Mutational analysis of a minibinder designed against AT4G23670

The target was the AT4G23670 protein from Brassicaceae, with the sequence: MATSGTYVTEVPLKGSAEKHYKSWKSENHVFADAIGHHIQNVVVHEGEHDSHGSIRSWDYTYDGKKEMFKEKREIDDENKTLTKRGLDGHVMEHLKVFDIIYEFIPKSEDSCVCKITMIWEKRNDDFPEPSGYMKFVKQMVVDIEGHVNKA

The starting design was a 79-residue minibinder: MYDVEVRLERDREGRPVIVVEVFDDRGRLVKEEVYRFRRPVSPEERREALRRLRRLIEEYLGGSVDRLIEVIDEFLRRN

Structure prediction before any mutation:
Amino acid sequence: MATSGTYVTEVPLKGSAEKHYKSWKSENHVFADAIGHHIQNVVVHEGEHDSHGSIRSWDYTYDGKKEMFKEKREIDDENKTLTKRGLDGHVMEHLKVFDIIYEFIPKSEDSCVCKITMIWEKRNDDFPEPSGYMKFVKQMVVDIEGHVNKA
Amino acid sequence: MYDVEVRLERDREGRPVIVVEVFDDRGRLVKEEVYRFRRPVSPEERREALRRLRRLIEEYLGGSVDRLIEVIDEFLRRN
């Protein structure tokens, strides 16, 4: 049974890498409106809403249960990469590391790929792997694509 | 359309494990392959694993798989 690992997937998207990156970097406030049955709230606790080092929390529904996740943002504009470093939340009760990296890679003027990397380490070998969270995050990327392309 | 997820893991003894999962457009798992290695991973073993993994992932994806293969290659080079 694995005690740590990294999950990687790529999601092809309609819309430019720039539009998707801007949405995920700067427009989290609209996510609850766009996918409200999954995301109920986003609160910025420290820093600016679009800044490197900012801290925010997410209230979301996972597997029918309401959870919270608090993260510190790392921003890399040059590579259109946004990292959520896990600080606290329901998932962190079982994991001492839970980080999610989104990289928006251009394919054309109107298409890109979102490469999602999820890095994790269990607090205890007896806890399950967090594989369901990759499925959840992929669905968020797909759902937000619809919003990005209407804007 | 298929989605591919790569998992790069270590077992309790620190040995590298690669899991490749393929999902259909409804999110159902249609293929899972597990590759287990002993440390250190030799260059020959790494090249053979990459060839097999590229063939597997290309079977389900119609586009480039180069970035996924590079992630796997880097993991194997570190082990």

All structures and binding effects described here were computed rather than measured, and experiments might show something different.

The first mutant carried R12→K in a binder loop, and its predicted binding was essentially unchanged. Arginine had only grazed target M1, T3 and D125, whereas lysine rested against D125. Both place a positive charge near this acidic residue, which may explain the tolerance. The starting design remained the parent sequence, the best so far and the basis for the next mutant.

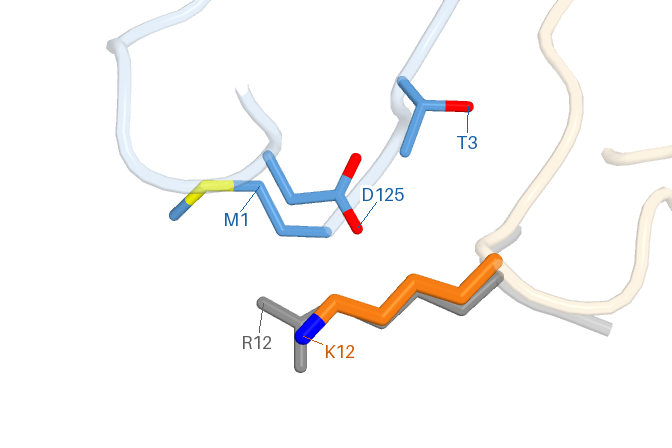
R12→K beside target M1, T3 and D125, with the old side chain in gray, the new one in orange and target residues in blue. Each close-up shows one of several predicted models, with close polar atoms joined by dashes; some don't hold up in repeat predictions, and the text doesn't count them.

Combining L8→R and R10→A in the binder's first strand with R12→L in the loop and L68→F in the second helix weakened predicted binding. The binder moved, and the backbone at position 8 paired with target S4 instead of T6, while the new arginine hydrogen-bonded to S4, G5 and T6. Binder A10 scarcely reached the target, L12 made no lasting contact, and F68 lay against target T6 and V8. No single mutation could be blamed, and none was kept.

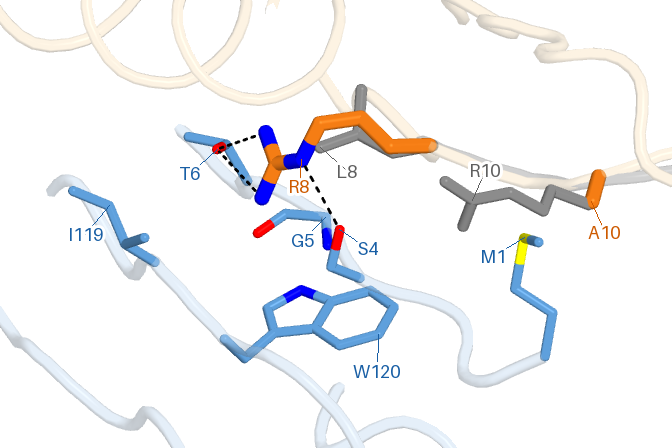
L8→R and R10→A near target M1, S4, G5 and T6, with the old binder superimposed on the new pose.

Predicted binding was far weaker with L8→I in the first strand and R67→H in the second helix. Binder position 8 again shifted its pairing from target T6 to S4. R67 had formed a salt bridge with target E10 and leaned on I105, whereas histidine met target I101 instead. Being shorter and mostly uncharged, histidine was probably a poor substitute, although its effect was not separated from that of isoleucine.

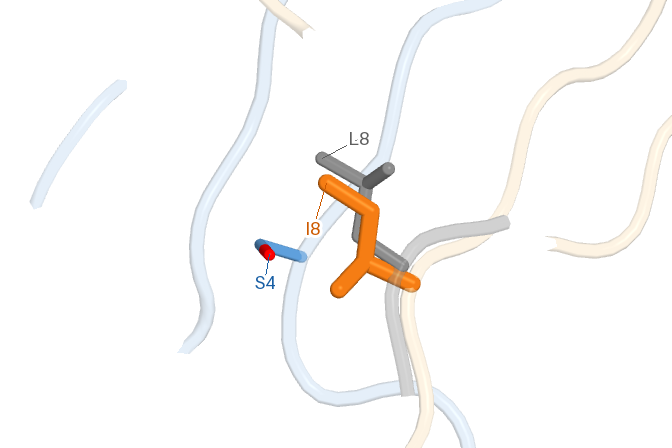
L8→I near target S4, with the old binder superimposed on the new pose.

A mutant with E5→R, V6→A and R7→Q in the first strand, plus R12→L, was predicted to bind about as well as the parent sequence, which was retained. Binder position 6 paired with target T6 rather than V8. R7 had lain against target Y7 and formed a salt bridge with E129; now glutamine hydrogen-bonded to E129, and the new R5 took up the contact with Y7. Binder L12 had no stable partner. The substitute contacts may have compensated for those lost, so a shifted strand was not always costly.

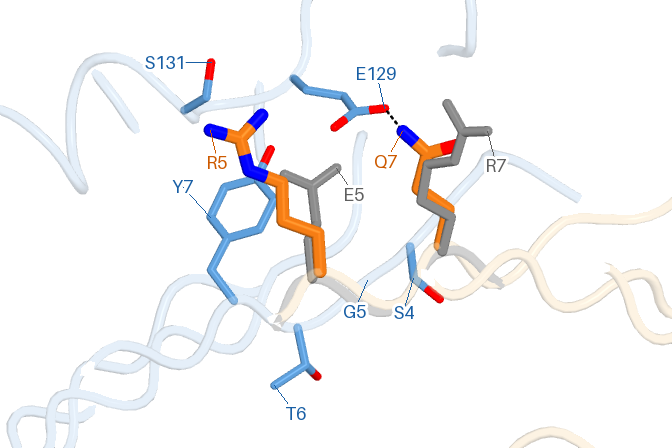
R7→Q and E5→R near target T6, Y7 and E129, with the old binder overlaid on the new pose.

The helix mutations R67→M and L68→H greatly weakened predicted binding. In the parent sequence, R67 engaged target E10 and I105, and L68 lightly touched V8 and E10. The mutant could not be placed reliably, so its contacts were unknown. Methionine cannot form a salt bridge with target E10, a plausible cause, though histidine may also have contributed.

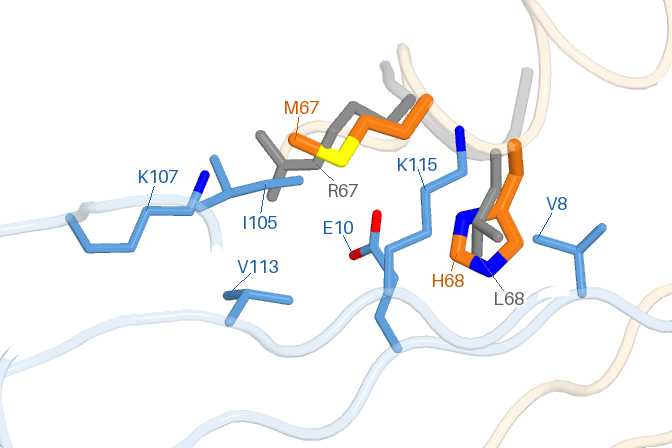
R67→M and L68→H with target V8, E10 and I105.

With V6→G, L8→E, R12→V and L68→A together, modelled binding was much weaker. Binder V6 and L8 had paired through their backbones with target V8 and T6, but no dependable arrangement emerged for the mutant. Glycine favors strands far less than valine does and may have loosened this pairing, while the mutations at 8 and 68 removed hydrophobic bulk.

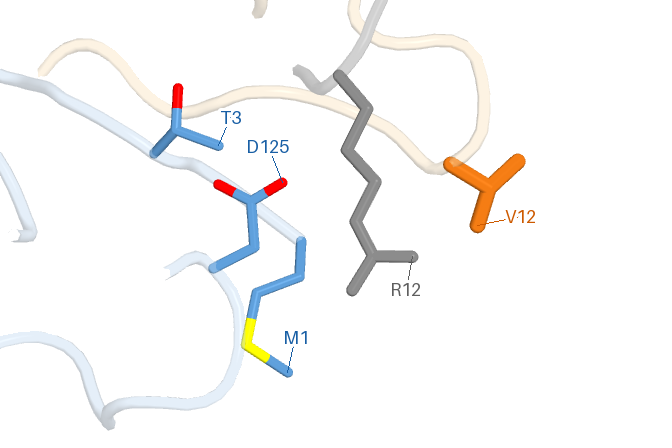
R12→V near target M1, T3 and D125, with the mutant overlaid on the earlier design's pose.

V4→I, early in the first strand, made no appreciable difference to predicted binding and was not adopted. Both residues formed a backbone hydrogen bond to target T9. That bond does not involve the binder side chain, and isoleucine is branched and suited to strands just as valine is.

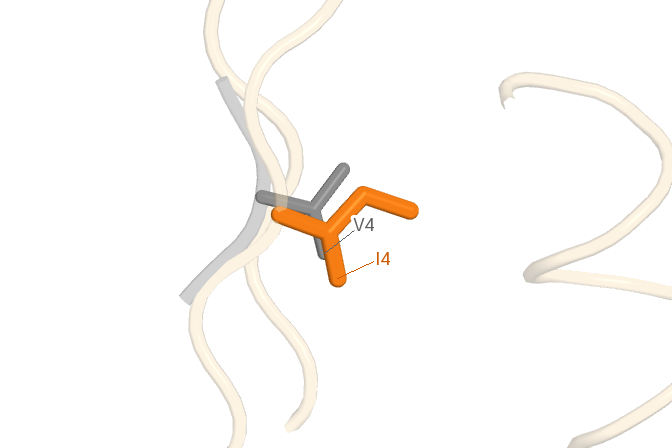
V4→I, with no target residue near enough to be drawn.

L68→F alone strengthened predicted binding. Leucine had only skimmed target V8 and E10 from the second helix, whereas phenylalanine settled against V8, T9 and E10. The larger, flat ring probably covered a part of the target strand that leucine could hardly reach. This mutation had earlier appeared in a combination with weaker predicted binding, showing how accompanying changes can hide a benefit. The mutant became the parent sequence.

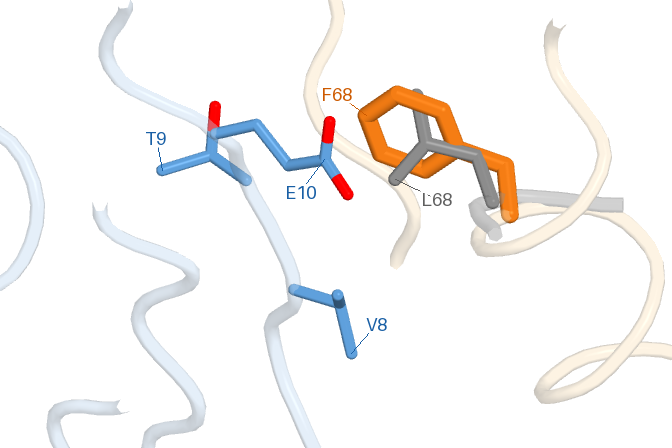
L68→F beside target V8, T9 and E10.

The first-strand mutations V4→S, E5→H, R7→M and L8→A left predicted binding far weaker. The strand slid, so that binder position 4 bonded to target V8 instead of T9, and position 8 to S4 instead of T6. Histidine lay against target Y7, formerly the partner of binder R7, and methionine met target A2 and W120. Losing the valine and leucine side chains may have destabilized the original alignment, but their effects were not isolated.

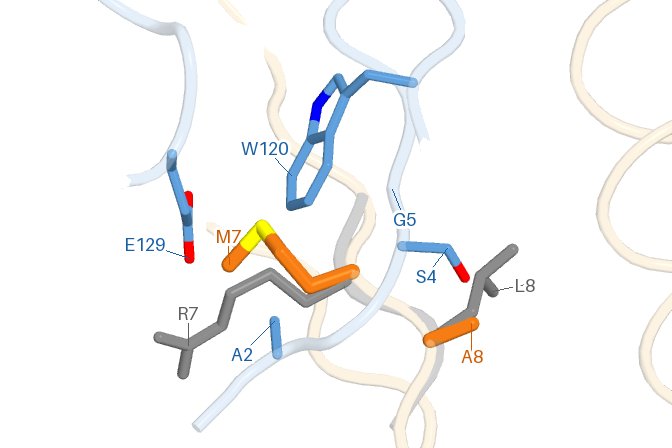
R7→M and L8→A near target A2, S4 and W120, with the old binder superimposed on the new pose.

Predicted binding held steady after F23→Y in the binder's second strand. Phenylalanine had no persistent target contact, and tyrosine, longer by a hydroxyl group, just reached target K135. So marginal a contact apparently added little, and the parent sequence was kept.

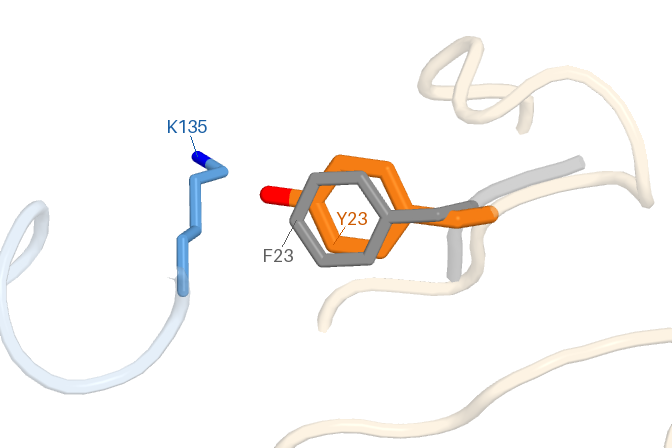
F23→Y beside target K135.

A mutant combining V4→E, V6→M and E9→Y in the first strand with F68→V was predicted to bind much more weakly. Binder V4 and V6 had bonded to the target strand, E9 had rested on target A2 and W120, and F68 had covered V8 through E10. The mutant had no trustworthy placement to compare. Shrinking the aromatic residue while altering the strand may have undermined both parts of the interface.

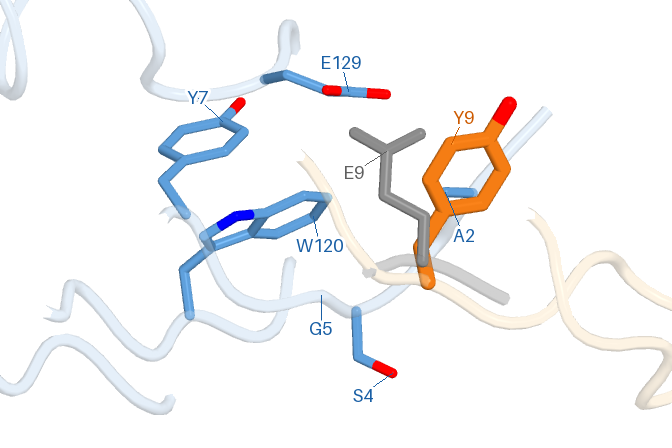
E9→Y with target A2, Y7, W120 and E129.

R7→L by itself left predicted binding about level and was not carried forward. Leucine lay against target Y7 as arginine had, and binder E5 gained a salt bridge with target K138. A nonpolar side chain therefore seemed sufficient beside the tyrosine ring, while the added salt bridge brought no evident net benefit.

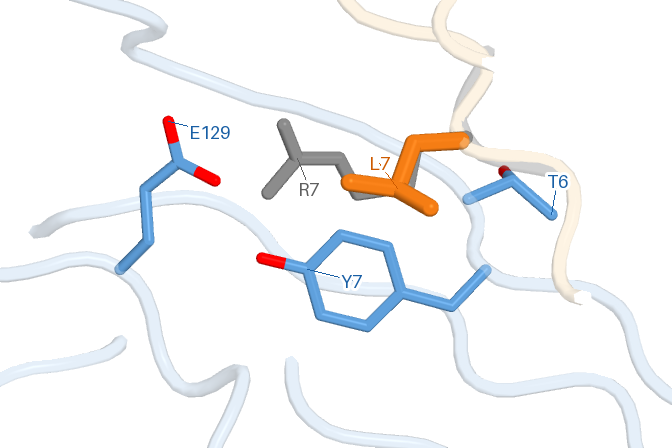
R7→L near target T6, Y7 and E129.

Pairing R7→L with R10→T, further along the same strand, gave stronger predicted binding. Leucine kept the contact with target Y7. Threonine preserved the backbone pairing with target T3 and S4 and added hydrogen bonding to T3. Elsewhere, binder E5 again bridged to target K138, and binder R12 came to rest on T3. Since R7→L alone had been neutral, the gain appeared to depend on R10→T, possibly because threonine's preference for strands steadied this end of the pairing. Both mutations entered the parent sequence.

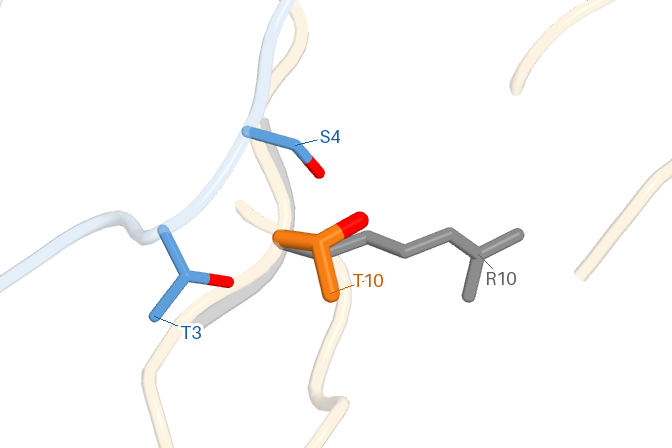
R10→T beside target T3 and S4.

T10→P with R12→D weakened predicted binding sharply. Binder T10 had paired with target T3 and S4, and R12 had paired with the backbone of target M1 while touching T3 and D125. The mutant's position was too uncertain to assign contacts. Proline lacks the amide hydrogen used in strand pairing, and aspartate would bring negative charge toward target D125 and D126, so either could have been responsible.

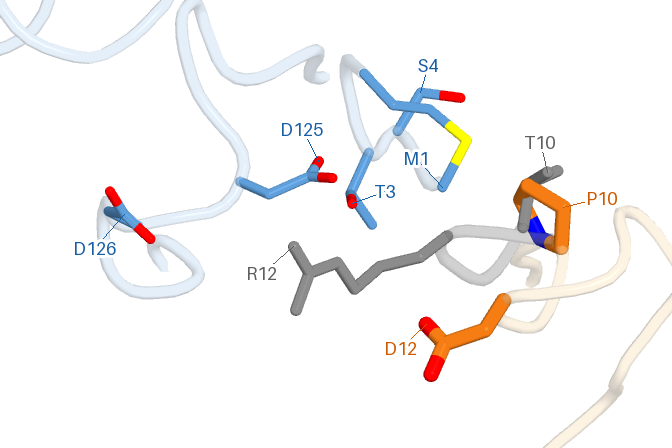
R12→D and T10→P with target M1, T3, S4, D125 and D126.

Computed binding was far weaker for the combination of V6→Y, L7→F, R67→K and F68→Y. The original residues had engaged target Y7 through E10, along with I105, and no reliable complex was obtained after their replacement. Bulkier rings may have crowded the paired strands, and lysine may have reached target E10 less well than arginine, but there were no new contacts to confirm either idea.

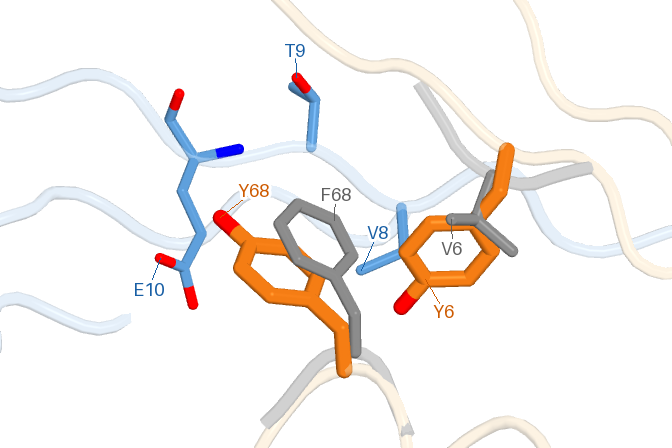
V6→Y and F68→Y near target V8, T9 and E10, with the mutant overlaid on the earlier design's pose.

V71→Q in the second helix had little effect on predicted binding. Glutamine kept valine's contact with target V8 and added a hydrogen bond to target K115. The cost of ordering and desolvating a flexible polar side chain may have offset that bond. The parent sequence stayed as it was.

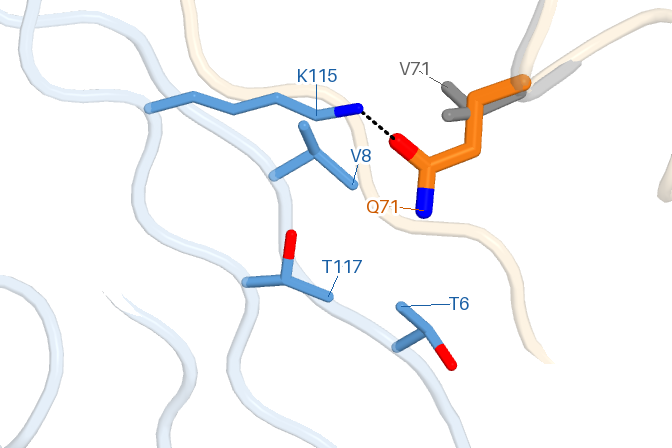
V71→Q near target T6, V8, K115 and T117.

V19→T and F23→Y in the second strand, together with V71→A and D73→E in the second helix, strengthened predicted binding. Binder Y23 now lay against target K135 and hydrogen-bonded to it, while the smaller A71 retained only slight contact with target V8. Positions 19 and 73 had no stable target contact before or after. Binder L8 gained packing against target T6, and binder E9 gained packing and a hydrogen bond with target Y7 and no longer sat close to the like-charged target E129. The binder may have settled more snugly, but F23→Y alone had been neutral and no single mutation could be credited. All four were kept.

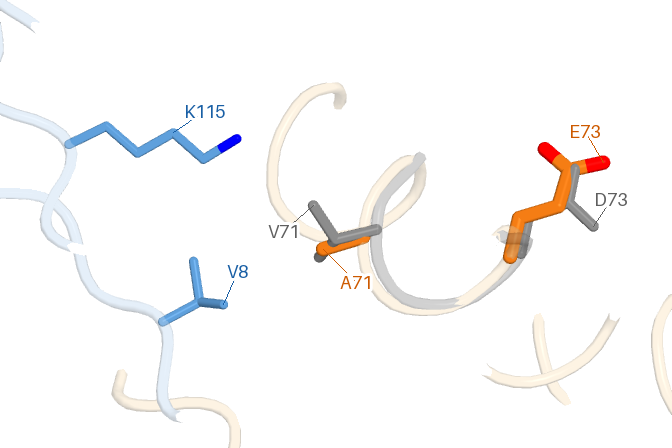
V71→A and D73→E with target V8 and K115.

This mutant was the best design overall, with far stronger predicted binding than the start. It carried R7→L, R10→T, V19→T, F23→Y, L68→F, V71→A and D73→E, giving the sequence: MYDVEVLLETDREGRPVITVEVYDDRGRLVKEEVYRFRRPVSPEERREALRRLRRLIEEYLGGSVDRFIEAIEEFLRRN

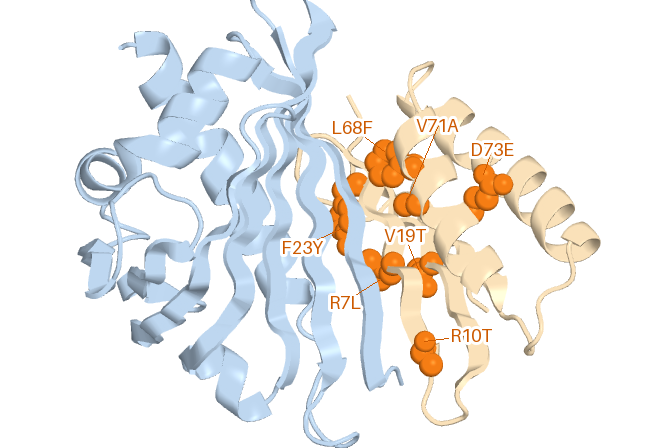
The whole final complex, with the target in pale blue, the binder in pale orange and side chains that differ from the start as orange spheres.

Taken together, the predictions favored a binder whose first strand paired with the target's N-terminal strand, through backbone bonds from binder positions 4, 6, 8 and 10 to target T9, V8, T6 and T3/S4, respectively. Valine or isoleucine suited position 4, and the best design had valine at 6, leucine at 8 and threonine at 10. Either leucine or arginine at 7 served against target Y7, and either arginine or lysine at 12 was acceptable near the target's acidic D125 loop. In the second helix, the predictions favored arginine at 67, against target E10 and I105, and phenylalanine at 68, over target V8 through E10, the most clearly isolated gain. Position 71 was tolerant, and hydrogen bonds from binder Y23 to target K135 and from binder E9 to target Y7 accompanied the best result.

The changes to avoid were inferred only from combined mutations. The predictions disfavored mutants that put glycine or proline in the pairing strand, enlarged position 6, replaced L8 or R67, placed an acidic residue at 12, or put a smaller or more polar side chain at 68. An added hydrogen bond or salt bridge did not by itself ensure stronger predicted binding.